# Reshaping a nanobody interface against a DUF3805 protein

The starting design was a 122-residue nanobody (VHH) that lay across a helix and a neighbouring strand and loop of its target, a DUF3805 domain-containing protein from Bacillota. All structures and binding effects described here were computed, not measured.

Target sequence: MKTYKLPCDWQISIPDNWQGEYDKDDGQCVFYPDNSDLTIRITPFHAERDGVPAPIEVMENAYIRTIPMSAKLRDAHLLNPDGFTVRMYEGTLLEEGKRVYVIYIGYYSAGELLSINVYGTNKTECEQALNIIKTVKMRCFENEKGDRGETI

Starting nanobody: QVQLVESGGGLVQAGASLRLSCAASGSITDSGLQVFGWYRQAPGKQRELVAAIVVGDGGTNYADSVKGRFTISRDRAKNMVYLQMNSLKPEDTAVYYCNFLGLGPKDYYDSWGQGTQVTVSS

In silico complex, binder last:
Amino acid sequence: MKTYKLPCDWQISIPDNWQGEYDKDDGQCVFYPDNSDLTIRITPFHAERDGVPAPIEVMENAYIRTIPMSAKLRDAHLLNPDGFTVRMYEGTLLEEGKRVYVIYIGYYSAGELLSINVYGTNKTECEQALNIIKTVKMRCFENEKGDRGETI
Amino acid sequence: QVQLVESGGGLVQAGASLRLSCAASGSITDSGLQVFGWYRQAPGKQRELVAAIVVGDGGTNYADSVKGRFTISRDRAKNMVYLQMNSLKPEDTAVYYCNFLGLGPKDYYDSWGQGTQVTVSS
């Protein structure tokens, strides 16, 4: 059994006709519509030593090493980068003989990594799922005052 | 801490195969992301990632230059990581390093072995 230590509540807005579940074996939140094979998998990671968050370079290296080296970096400026670095890659894989499109999204800062993978056999659906990914927010990086950003 | 010891390097002719081994030891936190990697460094070049494997369900990735020829694998019971290198070319000549990167709430790791030389003659 894996226990996630989420330093704050991450949140995402999911369409009402989608399913959501927690995959204990992989430690992931999984979201998918009823009528396609489109899937969003979300995994948070936290790293620290003696109360000090891991340097951002450690979190970046961890993210990049999980991304297929054949995947292509793409522009992520439309995602919510407030307080985080955002990197996005795209590629394909074969699963039981089927071509599957994958969008790999990483949000990271010192000590924090949120890994988001969008899978599907329909590329247009995968691209449209980025509208859901745009709703990702984290509340715990609000400072003591003067930061009134909506975080749910 | 995590200690990594590589073995299996050597001098071989082009077209031959070698299997590198990496023995991992020490205390590793079981939570969070854990990735083993094989890197190589040829004389006068930057160290480059060759192959990586994620602990757990074993997602792998490879550099384009080795794809189809090299295979990374892990023996969980022995805490060993392997690099099977087939159809070796002179361009594969390098010192090969095992790396472990681990993220955890109590500690994190970015550990390197000392390296093993692979030399491929034409």

Numbering is sequential along each chain and follows no antibody scheme. In CDR3, Gly104 and Asp107 formed backbone hydrogen bonds with target Glu48, while Leu101, Leu103 and Tyr108 covered a largely nonpolar surface alongside Leu33 of CDR1. Target Arg65 was held by hydrogen bonds from binder Tyr39 and Asn99 and a salt bridge from Asp110. The binder's Leu49 and Asn61 rested against the loop following the helix.

## Step 1: V54Y, N61L, G104F, K106S

In CDR2, Val54 had no consistent contact, while binder Asn61 hydrogen-bonded to the backbone of target Arg65 and touched Pro68 and Met69. In CDR3, Gly104 bonded to target Glu48, and Lys106 skimmed the same region. The variant was a far poorer predicted binder.

Tyr54 gained a bond to the target's Arg65 backbone and contact with Thr66, but Leu61 kept only Pro68, and Phe104 lost the Glu48 bond. Those losses may have outweighed the gain.

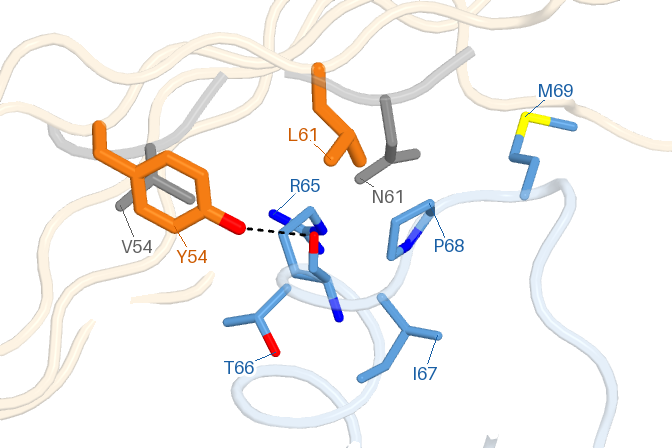
Binder swaps N61L and V54Y, with old side chains in gray, new ones in orange and target residues Arg65 to Met69 in blue. In every panel, a dashed line is a polar contact in that particular model; the text counts only contacts that most of the models share.

## Step 2: L33F

Binder Leu33 sat against target Phe45, Ala62 and Thr66. Replacing it with phenylalanine was predicted to be harmless but brought no clear benefit, so leucine stayed. The ring met the same residues, suggesting that this patch had room for a larger hydrophobic group but offered it nothing extra.

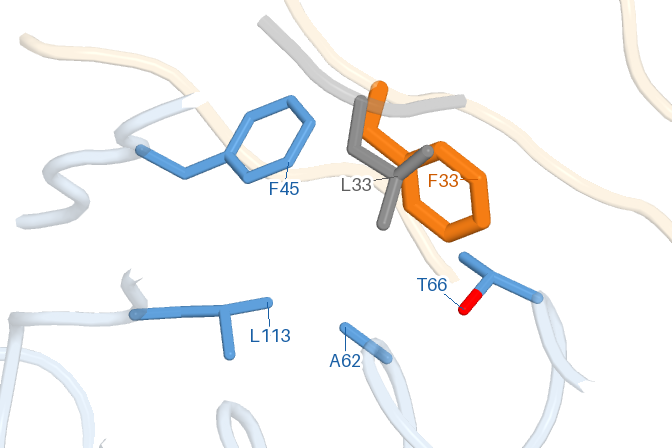
Binder swap L33F beside target Phe45, Ala62, Thr66 and Leu113.

## Step 3: G32S, P105D, K106S, Y108N

Binder Gly32, Pro105 and Lys106 made only glancing contacts, whereas Tyr108 spanned target Ala47, Glu48, Arg49, Ala54, Pro55 and Val58. Predicted affinity decreased sharply from that of the starting design.

The nanobody could no longer be placed reliably on the target. Trading a broad aromatic ring for a small polar amide was the likeliest cause, although the swaps were not separated.

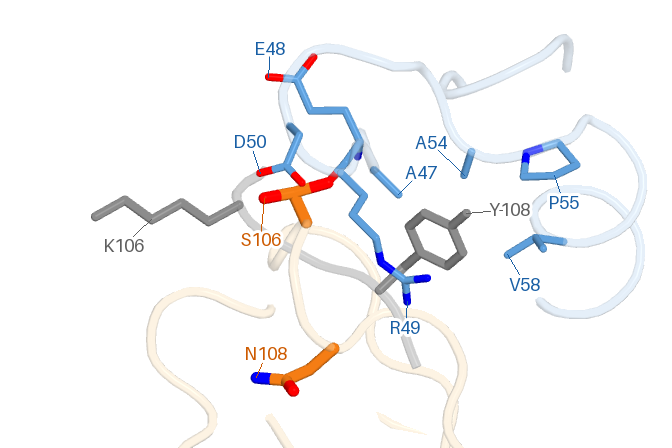
Binder swaps Y108N and K106S near target Ala47 to Asp50, Ala54, Pro55 and Val58.

## Step 4: G32M, V35Q, L101Q, K106N

Binder Leu101 lay along the target helix at Asn61, Ala62 and Arg65, while binder Gly32, Val35 and Lys106 were marginal to the interface. With these swaps, the modelled interaction became much weaker.

No dependable binding arrangement emerged. Glutamines at positions 35 and 101 may have been costly to bury against the helix, since an amide needs hydrogen-bond partners when it leaves water.

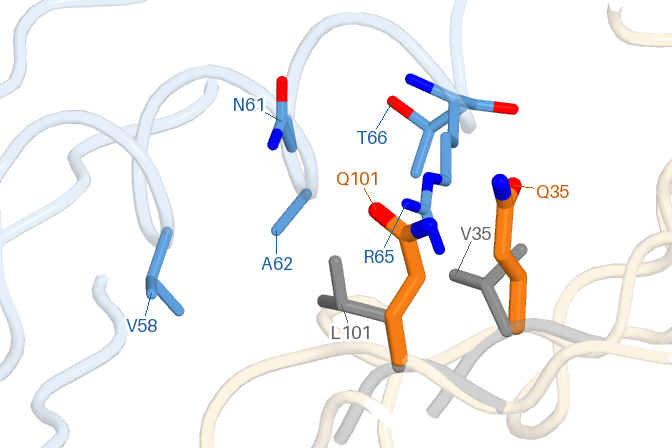
Binder swaps L101Q and V35Q, overlaid on the earlier design's pose, with target Val58, Asn61, Ala62, Arg65 and Thr66.

## Step 5: L103F

Binder Leu103 occupied a hydrophobic patch formed by target Phe45, Ala47, Met59 and Ala62. Phenylalanine here was predicted to be very harmful.

The ring kept those partners and added Val58, but contacts disappeared elsewhere: binder Asn61 left target Met69, Leu101 left target Asn61, and Tyr108 left target Pro55. The extra bulk probably shifted the nanobody, so that a local gain spoiled the wider fit.

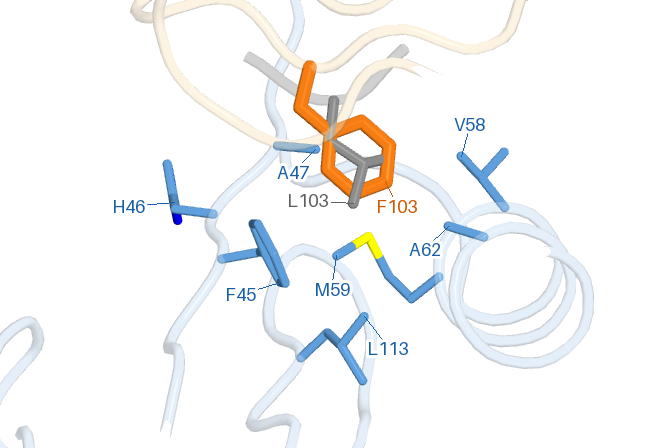
Binder swap L103F among target Phe45, Ala47, Val58, Met59 and Ala62.

## Step 6: V35I

Val35, in CDR1, only just reached target Arg65 and Thr66. With isoleucine, predicted affinity increased, and this variant became the best design so far.

Ile35 settled against target Arg65, although binder Leu103 lost contact with target Phe45. The added carbon plausibly closed a small gap while preserving valine's branched, nonpolar character.

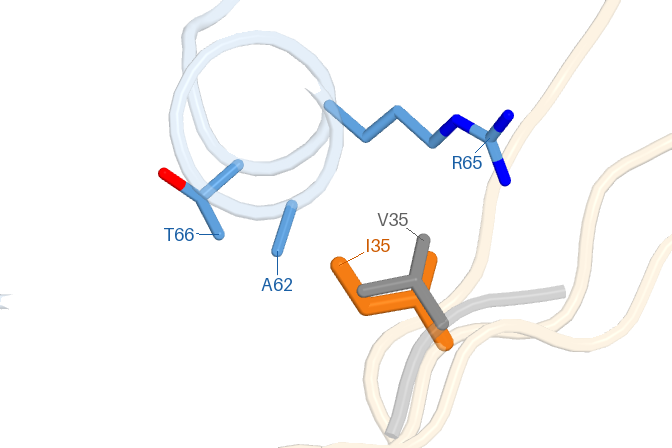
Binder swap V35I next to target Ala62, Arg65 and Thr66.

## Step 7: L33Y, L101I, G104R, D107E

Binder Leu33 and Leu101 both touched the target helix. Gly104 and Asp107 bonded to the backbone of target Glu48, and Asp107 also formed a salt bridge with target Arg49. The result was a much poorer predicted binder than the V35I design.

Ile101 and Glu107 preserved their predecessors' contacts, and Tyr33 added target Leu113 and a bond to the Ala62 backbone. Arg104, however, lost the Glu48 bond, making it the most visible suspect.

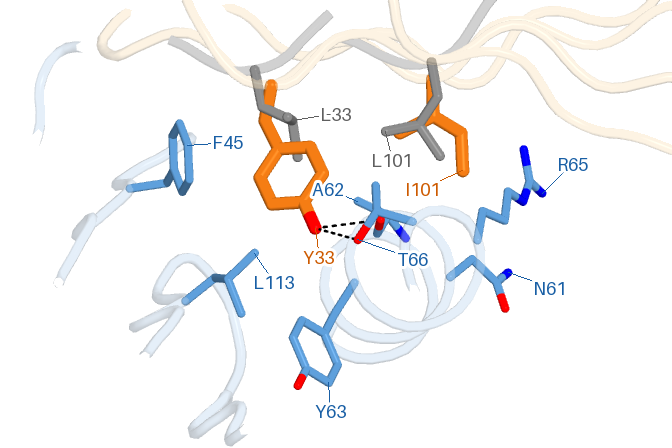
Binder swaps L33Y and L101I with target Phe45, Asn61, Ala62, Arg65, Thr66 and Leu113.

## Step 8: L33F, N61F, L101T, Y108R

Binder Leu33, Leu101 and Tyr108 supplied much of the nonpolar contact, and binder Asn61 now bonded to the backbone of target Ile67 and Met69. Together, the swaps greatly weakened the modelled interaction.

The nanobody's position became uncertain. Because L33F alone had been neutral, suspicion fell on the other swaps, which removed a hydrogen-bonding amide and made two contact residues more polar.

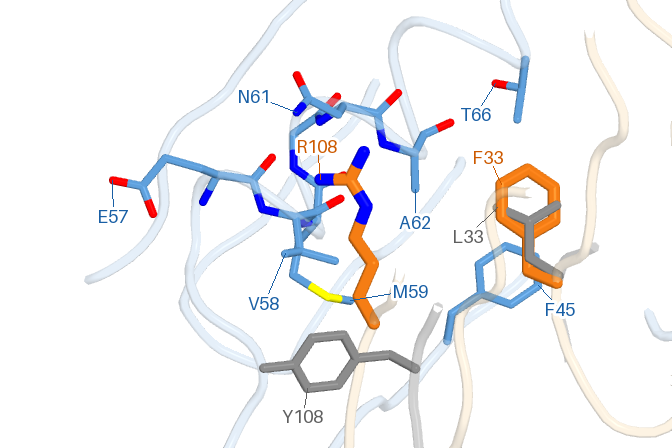
Binder swaps Y108R and L33F, overlaid on the earlier design's pose, with target Phe45, Glu57 to Ala62 and Thr66.

## Step 9: G32L, N61L, L103V, Y108Q

Binder Gly32 grazed target Phe45, and binder Asn61 held the loop after the helix. Leu103 touched target Ala47, Met59 and Ala62, while Tyr108 covered the patch around target Pro55. Predicted affinity fell steeply.

The complex was too uncertain for new contacts to be assigned. As in step 8, the binder had lost both the Asn61 amide and the Tyr108 ring, and either loss could have contributed.

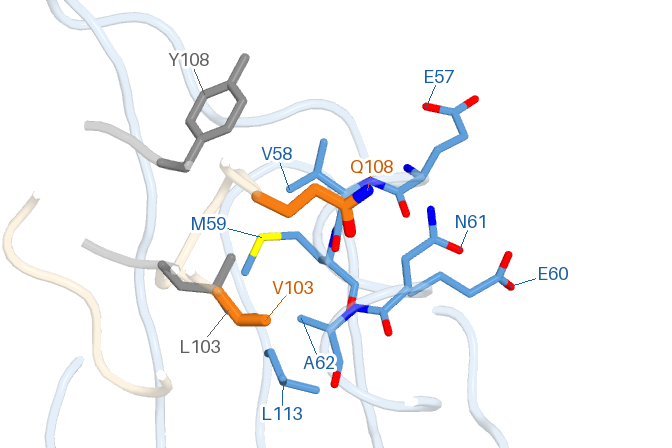
Binder swaps Y108Q and L103V, overlaid on the earlier design's pose, with target Glu57 to Ala62 and Leu113.

## Step 10: Q34N, D57N, L101I, D110E

Binder Gln34 and Asp57 had no lasting contacts. Leu101 touched target Asn61, Ala62 and Arg65, and Asp110 paired with that arginine. The combination was predicted to be helpful and was carried forward with V35I.

Asn57 reached target Asp26, Ile101 kept Ala62 and Arg65, and Glu110 maintained the salt bridge. Asn34 stayed out of contact, while binder Asn61 regained its bond to the Arg65 backbone. Removing a negative charge near target Asp25 and Asp26 may have eased repulsion, but no single swap could be credited.

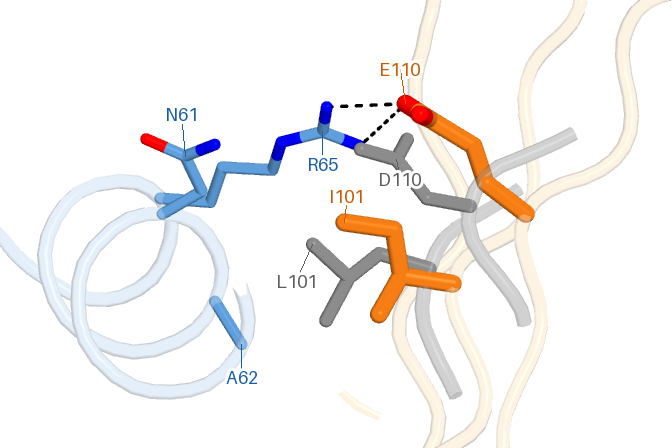
Binder swaps L101I and D110E beside target Asn61, Ala62 and Arg65.

## Step 11: L33Y, I35F, G56E, G104S

Binder Leu33 and Ile35 now shared contact with target Ala62. Gly56 lay at the edge of target Asp25, and Gly104 bonded to target Glu48. The modelled interaction was far weaker than for the step 10 design.

No reliable placement was found. Two new aromatic rings may have crowded the helix, and Glu56 would have brought negative charge toward an acidic target loop.

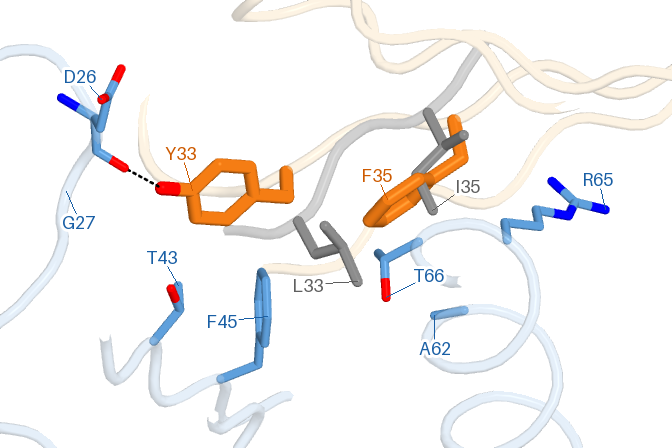
Binder swaps L33Y and I35F near target Asp26, Phe45, Ala62, Arg65 and Thr66.

## Step 12: V54I

Binder Val54 made faint contact with target Thr66. Isoleucine left predicted affinity essentially unchanged, and valine was retained. Ile54 met Thr66 more fully, but unlike the same swap at position 35, the added contact apparently mattered little.

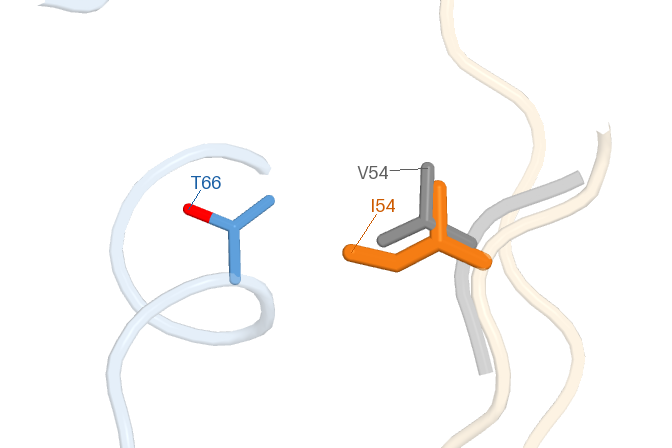
Binder swap V54I next to target Thr66.

## Step 13: G56R, L103V, G104T, Y108F

Binder Gly56 brushed target Asp25, and Leu103 touched target Ala47, Met59 and Ala62. Gly104 bonded to target Glu48, while Tyr108 covered its broad patch between target Ala47 and Val58. This variant was a better predicted binder and became the best design so far.

Arg56 hydrogen-bonded to the backbone of target Lys24 and Asp25 and lay against Asp26, where positive charge should be welcome. Val103 kept Met59 and Ala62, and Thr104 preserved the Glu48 bond, showing that glycine was not required. Phe108 retained tyrosine's contacts and added target Pro53, so the hydroxyl appeared dispensable. Collectively, the gains seemed to outweigh losses that included the salt bridge from binder Asp107 to target Arg49.

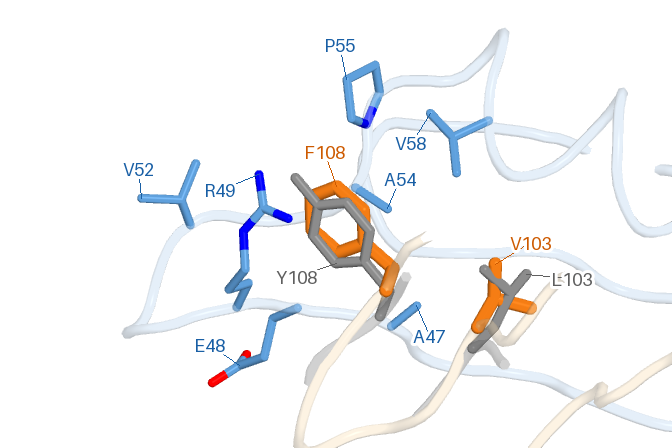
Binder swaps Y108F and L103V with target Ala47 to Arg49, Val52, Ala54, Pro55 and Val58.

## Step 14: G32H, N57D, N61F, F108D

Binder Gly32 and Asn57 lightly touched target Phe45 and Asp26, respectively. Binder Asn61 bonded to the backbone of target Arg65 and Thr66, and Phe108 covered its largely nonpolar patch. Predicted affinity dropped far below that of the step 13 design.

The binding geometry was unresolved. Plausible causes included placing charged Asp108 on a nonpolar surface, losing the Asn61 bonds and returning an acid to the vicinity of target Asp26.

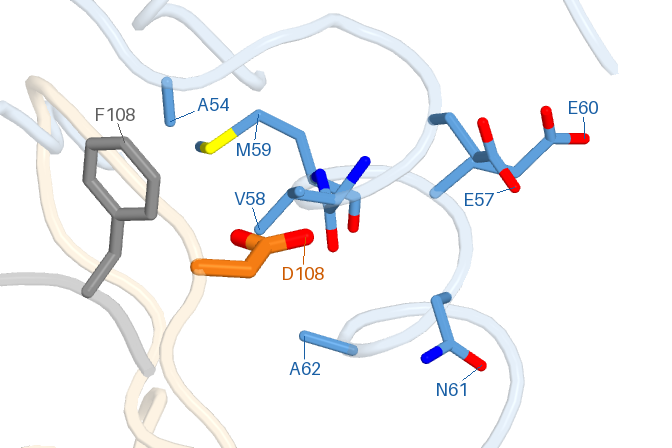
Binder swap F108D, overlaid on the earlier design's pose, with target Ala54 and Glu57 to Ala62.

## Step 15: G32A, R56Y, N57F, V103I

Binder Arg56 engaged target Lys24 to Asp26, and Val103 touched target Met59 and Ala62. Binder Gly32 and Asn57 were peripheral. These swaps were predicted to be strongly harmful as a set.

There was no trustworthy complex to inspect. Adjacent aromatic residues were probably a poor substitute for arginine and asparagine beside the acidic loop, though the other swaps could not be cleared.

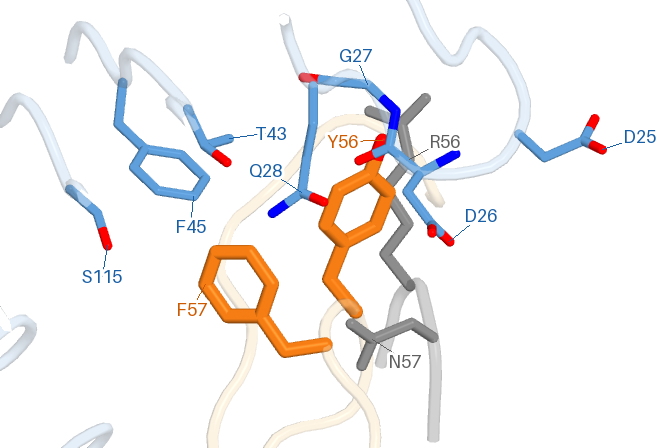
Binder swaps R56Y and N57F near target Asp25 to Gln28, Thr43 and Phe45.

## Step 16: F108I

Binder Phe108 contacted target Ala47 to Arg49, Pro53 to Pro55 and Val58, and its backbone bonded to Arg49. Isoleucine made the modelled interaction much weaker.

Ile108 reached only Val58. Binder Leu33 also lost target Ala62, and Arg56 lost target Lys24 and Asp26. This isolated swap suggested that hydrophobicity alone was insufficient and that the site needed the reach of a broad, flat ring.

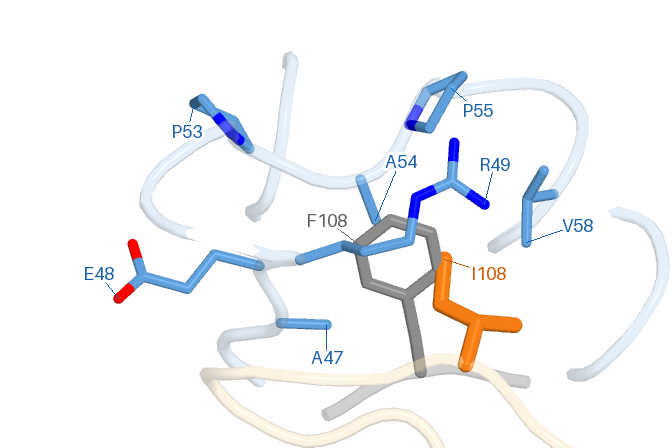
Binder swap F108I among target Ala47 to Arg49, Pro53 to Pro55 and Val58.

## Step 17: V54S, N57R, T104Y, F108H

Binder Val54 and Asn57 skimmed target Thr66 and Asp26, respectively, while Thr104 bonded to target Glu48 and Phe108 covered the adjoining patch. The variant was a far poorer predicted binder than the best design so far.

Arg57 gained hydrogen bonds to target Thr43 and the Asp26 backbone, and Ser54 made no regular contact. Tyr104 lost the Glu48 bond, although binder Pro105 picked one up, and His108 kept only target Arg49, Ala54 and Val58. A smaller, more polar ring at 108 and extra bulk at 104 probably disturbed the fit of CDR3.

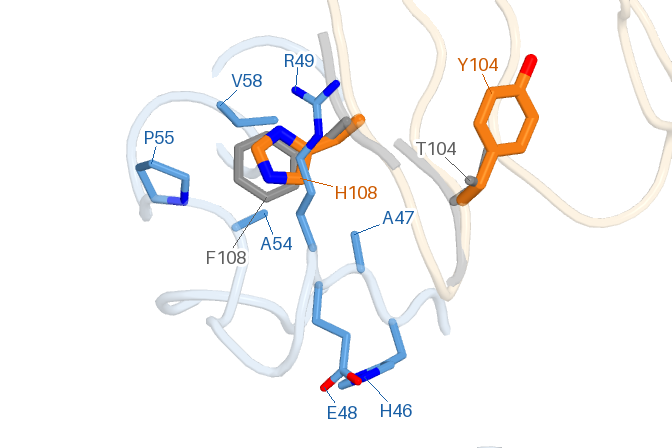
Binder swaps F108H and T104Y with target His46 to Arg49, Ala54, Pro55 and Val58.

## The final design

The best design overall came from step 13 and carried Q34N, V35I, G56R, D57N, L101I, L103V, G104T, Y108F and D110E. It was a far better predicted binder than the start, with a confidently modelled interface.

Final nanobody: QVQLVESGGGLVQAGASLRLSCAASGSITDSGLNIFGWYRQAPGKQRELVAAIVVRNGGTNYADSVKGRFTISRDRAKNMVYLQMNSLKPEDTAVYYCNFIGVTPKDFYESWGQGTQVTVSS

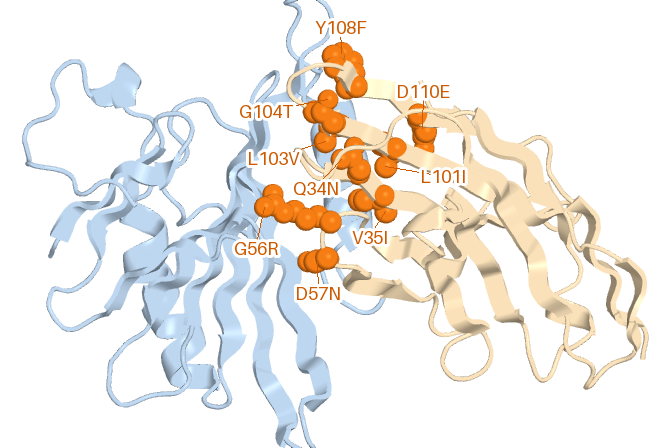
The whole final complex, with the target in pale blue, the binder in pale orange and side chains that differ from the start as orange spheres.

## What this target wants from a binder

The predictions favored a broad aromatic residue, phenylalanine or tyrosine, at binder position 108, and medium-sized hydrophobic residues along the target helix: Leu33, Ile35, Ile101 and Val103. Of the retained swaps, only V35I had a predicted benefit established on its own.

They also favored keeping binder Tyr39, Asn99 and an acid at 110 around target Arg65, with binder Asn61 bonding to the nearby backbone. Positions 104 and 107 paired with the backbone of target Glu48, an arrangement compatible with glycine or threonine at 104. Facing target Asp25 and Asp26, the preferred design had positive Arg56 and neutral Asn57.

The clearest things to avoid were phenylalanine at 103 and isoleucine at 108, each predicted to be very harmful alone. With less certainty, the combined swaps argued against polar or charged replacements at 108, bulky residues at 104, hydrophobic residues at 61, and acidic or aromatic residues at 56 and 57. Throughout, the predictions favored added contacts only when the overall fit of the interface survived.